# Fitting a nanobody to the loops of a DUF397 protein

A site built largely from loops poses a double problem: a binder must cover its nonpolar side chains while supplying partners for the backbone groups it removes from water. The target here, a DUF397 domain-containing protein from Actinomadura, presents such a site to a nanobody. All structures and binding effects described are computed predictions, not experimental findings.

Target sequence: MGRLRIRSLKVGEDAYRWSAGHVHGPDGADCREVVRIARTGHRGRGLQVTFRPGRGLLVNDGYPMHDGLVWRAADDAPLNLHLPSVVRAVLDAAVERGWDTRSDLDLDGWELLDAVVARLPSAP

Starting nanobody: QVQLVESGGGLVQPGGSLRLSCAASGFTISDYGMGWYRQAPGKQRELVARFFNEDMTYYADSVKGRFTISGDNAKNTVYLQMNSLKPEDTAVYYCNAFDIAEAAGPNTEHYWGQGTQVTVSS

Predicted starting complex, target first:
């Protein structure tokens, strides 16, 4: 619904454009956090990864300072989808799950999340 | 320097109440994910409650309905109101914080207070 800022990401010689943030439908319904990733020059939507709230699955419900924050309540810390390292992990997890980087694909972020967190090194 | 200082622990009878405080310095609590963990002897530390803002909080099932986490931005302090206390709530309670802007799941740096003892006993 709303327009998200587009940023770039390079992976070796490959270039991608991406955006992340909070999205909702009419009347503020259907709040969700979304990451969109596509090759630079791709004419379609590319990859869209969506995090919707649910039991023990938390997203920012319209509070601007926490835009892009997704969190399984059982985890010690959330993911900030505005961090390029997190977005790179999302990209790599999607490719591992079979995304060819050149097609449109919609994924449930919570189902991808274990693969994403496995690609983020633990803090010291 | 990030610092977290807990207070408010003590000895209380079952059914009683306590309010824990965590005074933060070196950062503004509205920029951080604030929380309380507890650790009983011989057990692993567990998350009790997490506070991002009044609309984004979490409670462990074992304390839901009895404990309330809240923040006071003016005092840069987070509170844990503990009601209907049970012997099973006996533990050292630790204040915890991480920078929301740097949150990357397992690649997130956590800061810890020194802990405050809560003992629930007849």
């Amino acid at each position: 619904m709303g327009r998200l800022r587009i940023r770039s990401l390079k992976v070796g010689e490959d270039a991608y454009r991406w955006s992340a943030g909070h999205v909702h439908g009419p009347d503020g319904a259907d709040c969700r956090e979304v990451v969109r990733i596509a090759r630079t020059g791709h004419r379609g939507r590319g990859l869209q990864v969506t995090f919707r709230p649910g039991r023990g699955l938390l997203v920012n419900d319209g509070y601007p300072m926490h835009d892009g924050l997704v969190w399984r309540a059982a985890d010690d810390a959330p993911l900030n989808l505005h961090l390029p390292s997190v977005v790179r992990a999302v990209l790599d997890a999607a490719v591992e799950r079979g995304w060819d980087t050149r097609s449109d694909l919609d994924l449930d972020g919570w189902e991808l999340l274990d693969a994403v967190v496995a690609r983020l090194p633990s803090a010291p | 320097q990030v610092q977290l200082v807990e207070s408010g622990g003590g000895l209380v009878q079952p059914g009683g109440s306590l309010r824990l405080s965590c005074a933060a310095s070196g950062f503004t609590i509205s920029d951080y994910g604030m929380g309380w963990y507890r650790q009983a002897p011989g057990k692993q530390r567990e998350l009790v409650a997490r506070f991002f803002n009044e609309d984004m909080t979490y409670y462990a099932d074992s304390v839901k309905g009895r404990f309330t986490i809240s923040g006071d931005n003016a005092k840069n302090t987070v509170y844990l109101q503990m009601n209907s206390l049970k012997p099973e709530d006996t533990a050292v309670y630790y204040c915890n914080a991480f920078d929301i802007a740097e949150a990357a799941g397992p690649n997130t740096e956590h800061y810890w207070g020194q802990g405050t003892q809560v003992t629930v006993s007849s």

Numbering is sequential along each chain and follows no antibody scheme. Initially, the binder's CDR2 loop covers target Leu69 and Trp71, while its CDR3 loop forms backbone hydrogen bonds with target Pro78, Asn80 and Ala123. Each round makes substitutions in the incumbent, the best binder design so far.

## Round 1: p.His110Trp

Binder His110, in CDR3, rests against target Asp76. In the presence of p.His110Trp, predicted binding is greatly diminished, and the starting design stays.

The variant has no reliable bound arrangement, so its contacts cannot be read. A bulky, mostly nonpolar indole may be a poor neighbor for this acidic loop.

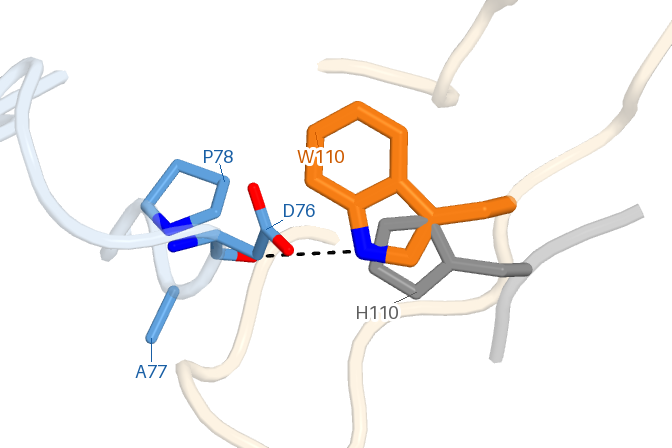
The p.His110Trp substitution beside target Asp76, Ala77 and Pro78, with the old side chain gray, the new one orange and target residues blue. Each close-up shows one of several predicted models, with close polar atoms joined by dashes; only those that persist from model to model count as bonds in the text.

## Round 2: p.Asp31Thr + p.Phe52Trp

Binder Asp31, in CDR1, grazes target Met65, while Phe52, in CDR2, lies against target Leu69, Trp71 and Pro78. Taken together, the substitutions are predicted to favor binding, and both enter the incumbent.

Thr31 remains marginal, and Trp52 keeps Trp71 and Pro78 but leaves Leu69. Nearby, binder Met56 shifts from target Leu58 to Trp71, and binder Asn53 loses its hydrogen bond to target His66. The larger ring may cover the target's tryptophan and proline better, although neither substitution is tested alone.

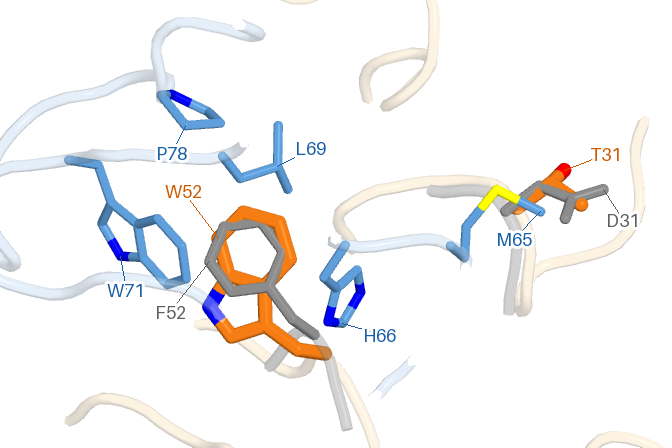
The p.Asp31Thr + p.Phe52Trp pair with target Met65, His66, Leu69, Trp71 and Pro78.

## Round 3: p.Tyr58Trp + p.Thr108Asn

Binder Tyr58, in CDR2, covers target Ala73 and Ala74, and Thr108, in CDR3, touches target Ala77. Should this pair be adopted, the target is expected to be held far more weakly, so the incumbent stands.

No dependable complex emerges. The indole may fit poorly against the alanines, or asparagine may lack the methyl surface that suits Ala77.

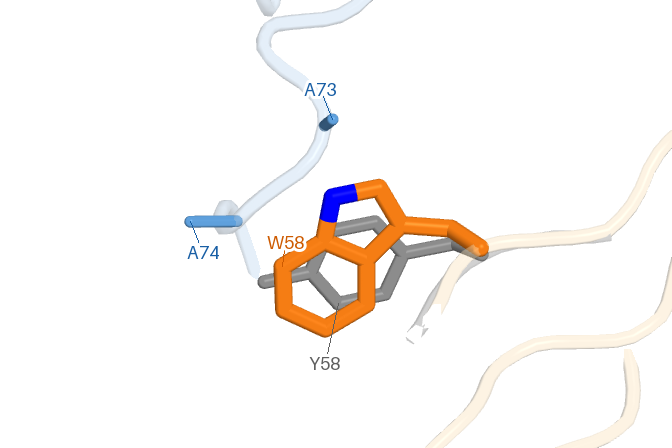
The p.Tyr58Trp substitution, overlaid on the earlier design's pose, beside target Ala73 and Ala74.

## Round 4: p.Tyr58Arg + p.Thr108Arg

The same binder residues, facing target Ala73, Ala74 and Ala77, now become arginines. This leaves the modelled hold on the target much looser than the incumbent's, and the pair is dropped.

Again the binder cannot be placed with confidence. Although the target loop carries aspartates, these positions meet alanines, which probably offer little to long, charged side chains.

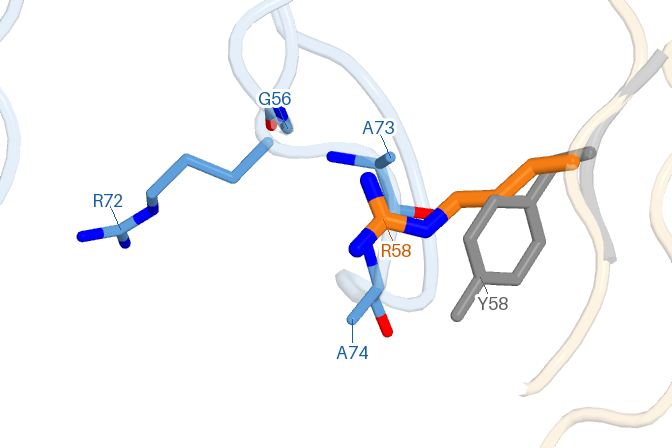
The p.Tyr58Arg substitution, overlaid on the earlier design's pose, near target Gly56, Arg72, Ala73 and Ala74.

## Round 5: p.Asn107Ser

Binder Asn107, in CDR3, lies against target Leu120 and Pro121 and hydrogen-bonds to the Pro121 backbone. Predicted binding after p.Asn107Ser is stronger, and serine is carried forward.

Ser107 gives up the packing, but retains a hydrogen bond to Pro121 and adds another between the two backbones. The shorter side chain plausibly lets the main chains pair more closely.

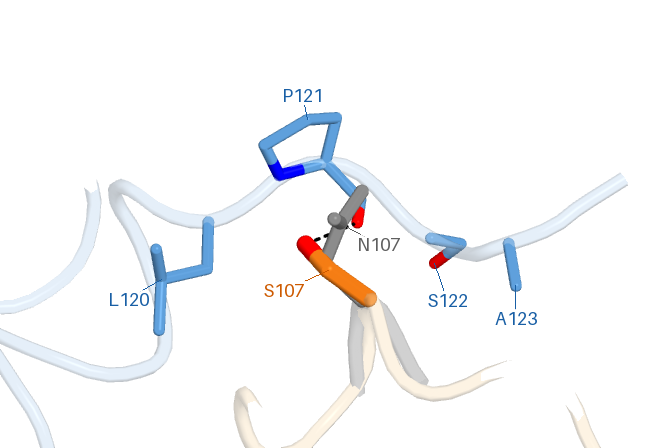
The p.Asn107Ser substitution alongside target Leu120, Pro121, Ser122 and Ala123.

## Round 6: p.Asn53Asp + p.Tyr58Ser

In the incumbent's CDR2, Asn53 hydrogen-bonds to target Asp61 and Tyr58 covers target Ala73 and Ala74. In the presence of both substitutions, computed binding is sharply diminished, and neither is kept.

The bound geometry is uncertain. Asp53 would presumably face the like charge of Asp61, while Ser58 would withdraw an aromatic surface; either could account for the loss.

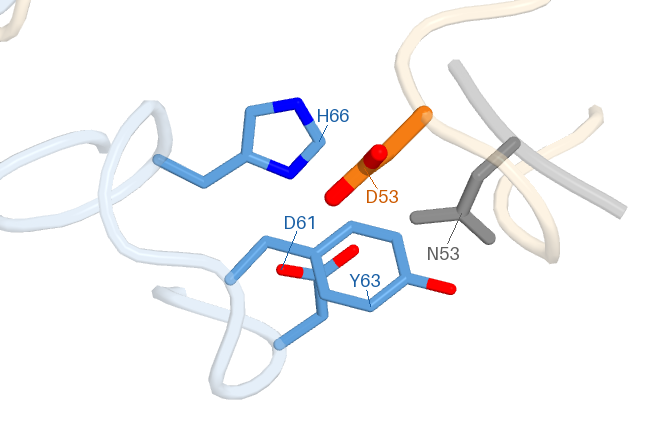
The p.Asn53Asp substitution, overlaid on the earlier design's pose, near target Asp61, Tyr63 and His66.

## Round 7: p.Pro106Lys

Binder Pro106, in CDR3, sits against target Val117 and Leu120 and pairs its backbone with that of target Ala123. Taken on its own, p.Pro106Lys is predicted to disfavor binding strongly, so proline stays.

Lys106 preserves those contacts, reaches target Pro121 and hydrogen-bonds to the Leu120 backbone. Contacts therefore do not explain the result. Proline may serve by stiffening CDR3, lowering the cost of ordering the loop.

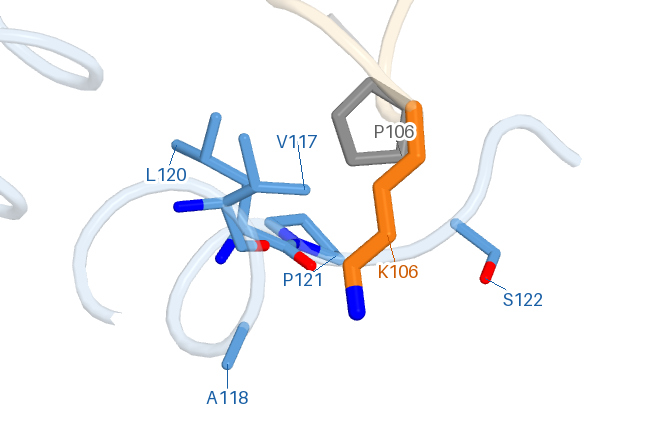
The p.Pro106Lys substitution among target Val117, Ala118, Leu120, Pro121 and Ser122.

## Round 8: p.Ile100Leu + p.Glu102Lys

In the binder's CDR3, Ile100 touches target Leu69, and Glu102 only brushes target Leu83. Should the pair be adopted, the target is predicted to be held more tightly. Both join the incumbent.

Leu100 spans target Met65 and Leu69 and recovers a backbone hydrogen bond to target Asn80 seen at the start, while binder Trp52 loses touch with target His66. Lys102 stays peripheral. Leucine's branching may suit this nonpolar patch, but the charge reversal could also contribute.

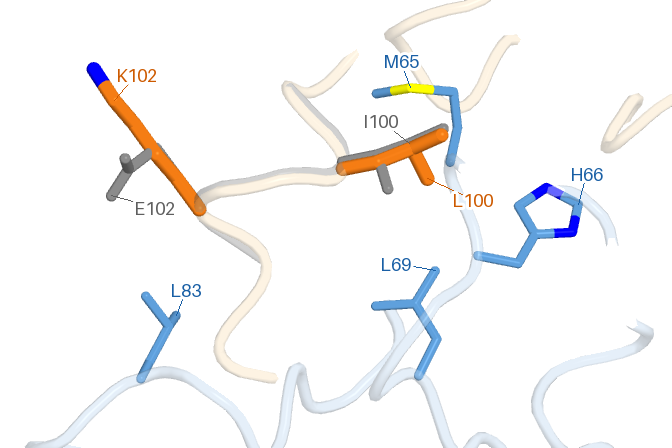
The p.Ile100Leu + p.Glu102Lys pair with target Met65, His66, Leu69 and Leu83.

## Round 9: p.Met56Gly + p.Phe98Tyr

Binder Met56, in CDR2, meets target Asp61 and Trp71, and Phe98, in CDR3, covers target Ala77 and Pro78. The pair leaves the predicted hold far looser than the incumbent's and is set aside.

Gly56 makes no lasting contact, Tyr98 keeps only Pro78, and binder Trp52 loses that proline. Both the missing methionine and the added hydroxyl could disturb the packing.

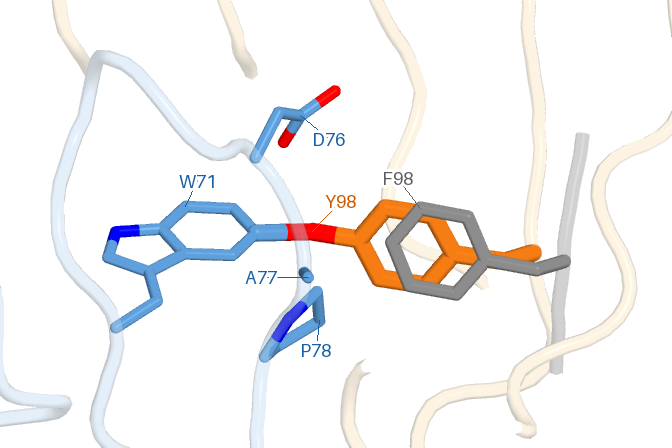
The p.Phe98Tyr substitution with target Trp71, Asp76, Ala77 and Pro78.

## Round 10: p.Phe98Tyr + p.Ala104Thr

Binder Phe98, on target Ala77 and Pro78, now changes alongside CDR3 Ala104, which skims target Pro78, Leu79, Leu83, Val86 and Leu120. Modelled binding after these substitutions is much weaker, and the incumbent remains.

Tyr98 keeps its packing and hydrogen-bonds to the target Asp76 backbone, while Thr104 settles against Leu120. However, binder Arg50 loses its own bond to that backbone, and Trp52 leaves Pro78. The hydroxyl may compete with Arg50, though Tyr98 is never tested alone.

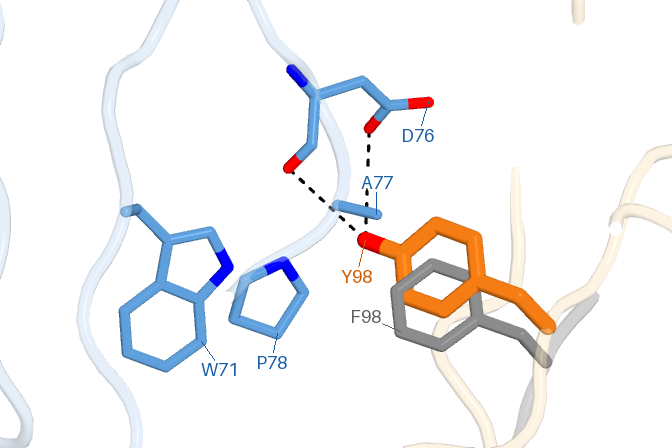
The p.Phe98Tyr substitution in this variant, beside target Trp71, Asp76, Ala77 and Pro78.

## Round 11: p.Thr108Leu

Binder Thr108 rests on target Ala77. In the presence of p.Thr108Leu, predicted binding is greatly diminished, and threonine is retained.

Leu108 contacts target Pro78 instead. Binder Trp52 loses Pro78, Phe98 loses Ala77, and Arg50 loses its bond to the target Asp76 backbone. Despite new contacts around target Leu69 and Trp71, the larger side chain seems to unsettle its neighbors.

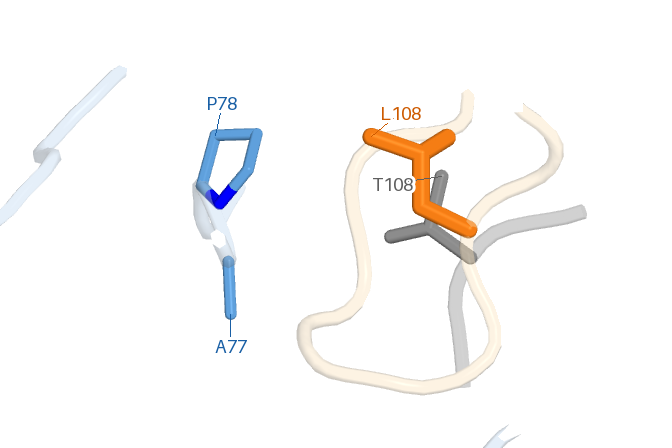
The p.Thr108Leu substitution against target Ala77 and Pro78.

## Round 12: p.Trp52Phe + p.Tyr58Phe

Binder Trp52 covers target Trp71 and Pro78, and Tyr58 covers target Ala73 and Ala74. Taken as a pair, the substitutions appear roughly binding-neutral in the prediction, so the incumbent is unchanged.

Phe52 meets target Leu58, Leu69 and Trp71, and its backbone bonds to target His66. Phe58 meets target Gly56, Trp71 and Ala73. The rings seem to find a comparable fit, although opposing effects could be cancelling.

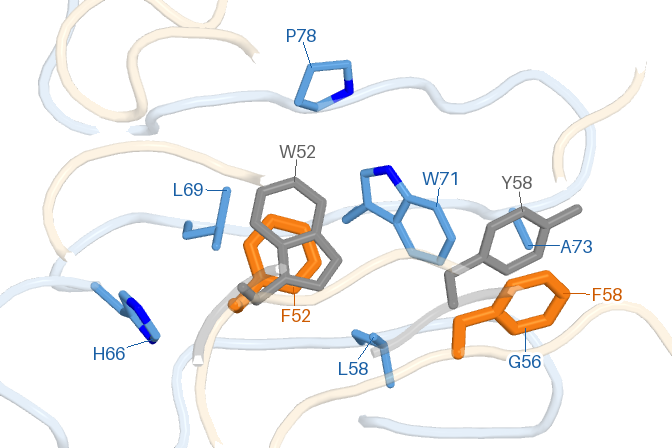
The p.Trp52Phe + p.Tyr58Phe pair with target Gly56, Leu58, His66, Leu69, Trp71, Ala73 and Pro78.

## Round 13: p.Ala101Leu + p.Ala104Ile

In CDR3, the backbone of binder Ala101 bonds to target Asn80, and Ala104 lightly touches the patch around target Leu83, Val86 and Leu120. Should both substitutions be adopted, the target is expected to be held much more weakly. The alanines stay.

Ile104 engages that patch, but Leu101 lacks the Asn80 bond, and binder Pro106 loses Leu120 and its backbone pairing with target Ala123. The added bulk may lift CDR3 from its hydrogen-bonding partners.

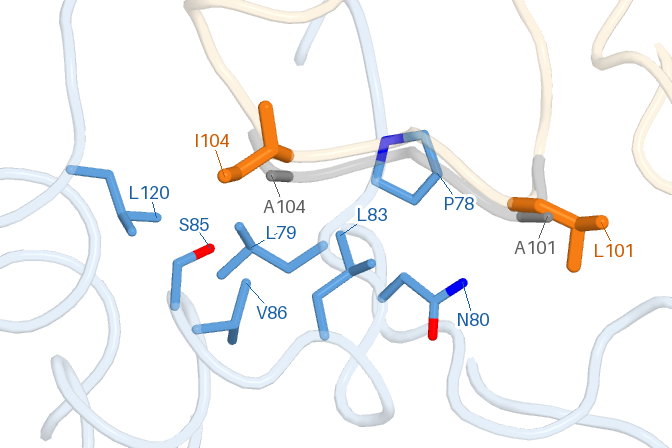
The p.Ala101Leu + p.Ala104Ile pair near target Pro78, Asn80, Leu83, Val86 and Leu120.

## Round 14: p.His110Arg

Binder His110 lies against target Asp76. The substitution leaves the computed hold about as it was, and the incumbent keeps histidine.

Arg110 forms a salt bridge with Asp76 and bonds to its backbone. Binder Arg50 trades its bond to that backbone for a salt bridge, and Trp52 loses target Pro78. Such losses, with the cost of desolvating charges, may offset the gains.

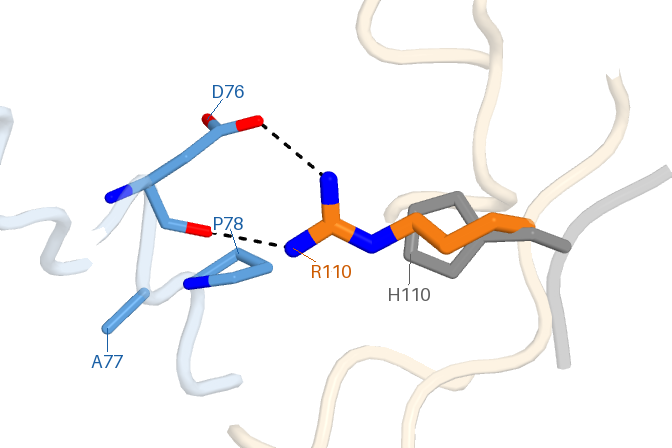
The p.His110Arg substitution beside target Asp76, Ala77 and Pro78.

## Round 15: p.Glu54Tyr

Binder Glu54, in CDR2, has no persistent contact with the target. Predicted binding after p.Glu54Tyr is weaker, so glutamate remains.

Tyr54 finds no partner either. Binder Thr31 loses target Met65 while other CDR2 residues gain packing, so the contacts offer no clear explanation.

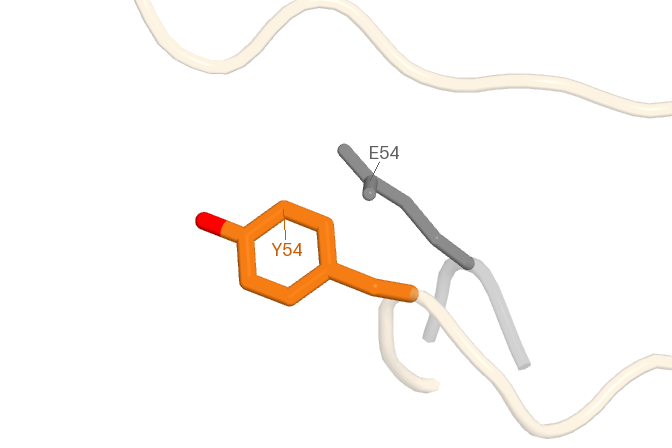
The p.Glu54Tyr substitution, with no target residue near enough to be drawn.

## Round 16: p.Met56Tyr + p.Tyr58Val

Binder Met56 touches target Asp61 and Trp71, and Tyr58 touches target Ala73 and Ala74. In the presence of this pair, modelled binding is diminished, and the incumbent stands.

Tyr56 meets target Leu58 and Asp61, while Val58 abandons the alanines for Trp71. Contacts around target Asp76 also rearrange. A ring at position 56 apparently cannot replace one at 58, though the two effects are not separated.

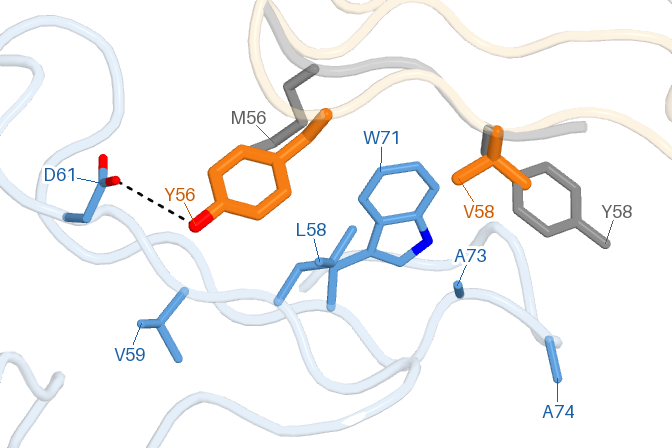
The p.Met56Tyr + p.Tyr58Val pair with target Leu58, Val59, Asp61, Trp71, Ala73 and Ala74.

## What the target asks of a binder

The best design is the incumbent from round 8, carrying p.Asp31Thr + p.Phe52Trp + p.Ile100Leu + p.Glu102Lys + p.Asn107Ser. Its interface is confidently modelled, and its predicted binding is far better than that of the starting nanobody.

Final sequence: QVQLVESGGGLVQPGGSLRLSCAASGFTISTYGMGWYRQAPGKQRELVARFWNEDMTYYADSVKGRFTISGDNAKNTVYLQMNSLKPEDTAVYYCNAFDLAKAAGPSTEHYWGQGTQVTVSS

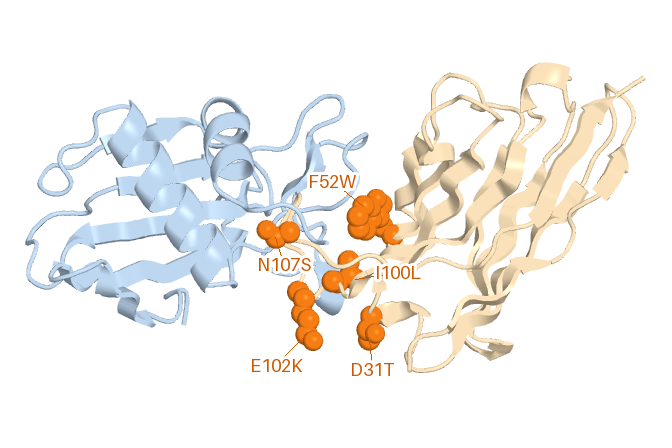
The whole final complex, with the target pale blue, the binder pale orange and side chains that differ from the start as orange spheres.

The predictions favor a CDR3 whose backbone lies close along the target: binder residues 100, 101 and 103 bond to target Asn80, and residues 105, 106 and 107 to target Pro78, Ala123 and Pro121 respectively. Alanines at 101 and 104, proline at 106, serine at 107 and threonine at 108 appear to suit this fit.

They also favor nonpolar cover, with binder Leu100 on target Met65 and Leu69, Phe98 on target Ala77 and Pro78, and Met56 and aromatic rings at 52 and 58 around target Trp71 and Ala73. Polar partners serve the acidic residues, binder Asn53 meeting target Asp61, and framework Tyr37, Arg50 and histidine or arginine at 110 meeting target Asp76.

The predictions argue against enlarging the compact CDR3 residues, trading Pro106 for lysine, or placing tryptophan at 110 or tyrosine at 54. On paired evidence only, they also disfavor tyrosine at 98, aspartate at 53, and tryptophan or nonaromatic residues at 58. An added contact or salt bridge brings little predicted benefit here when it displaces the existing fit.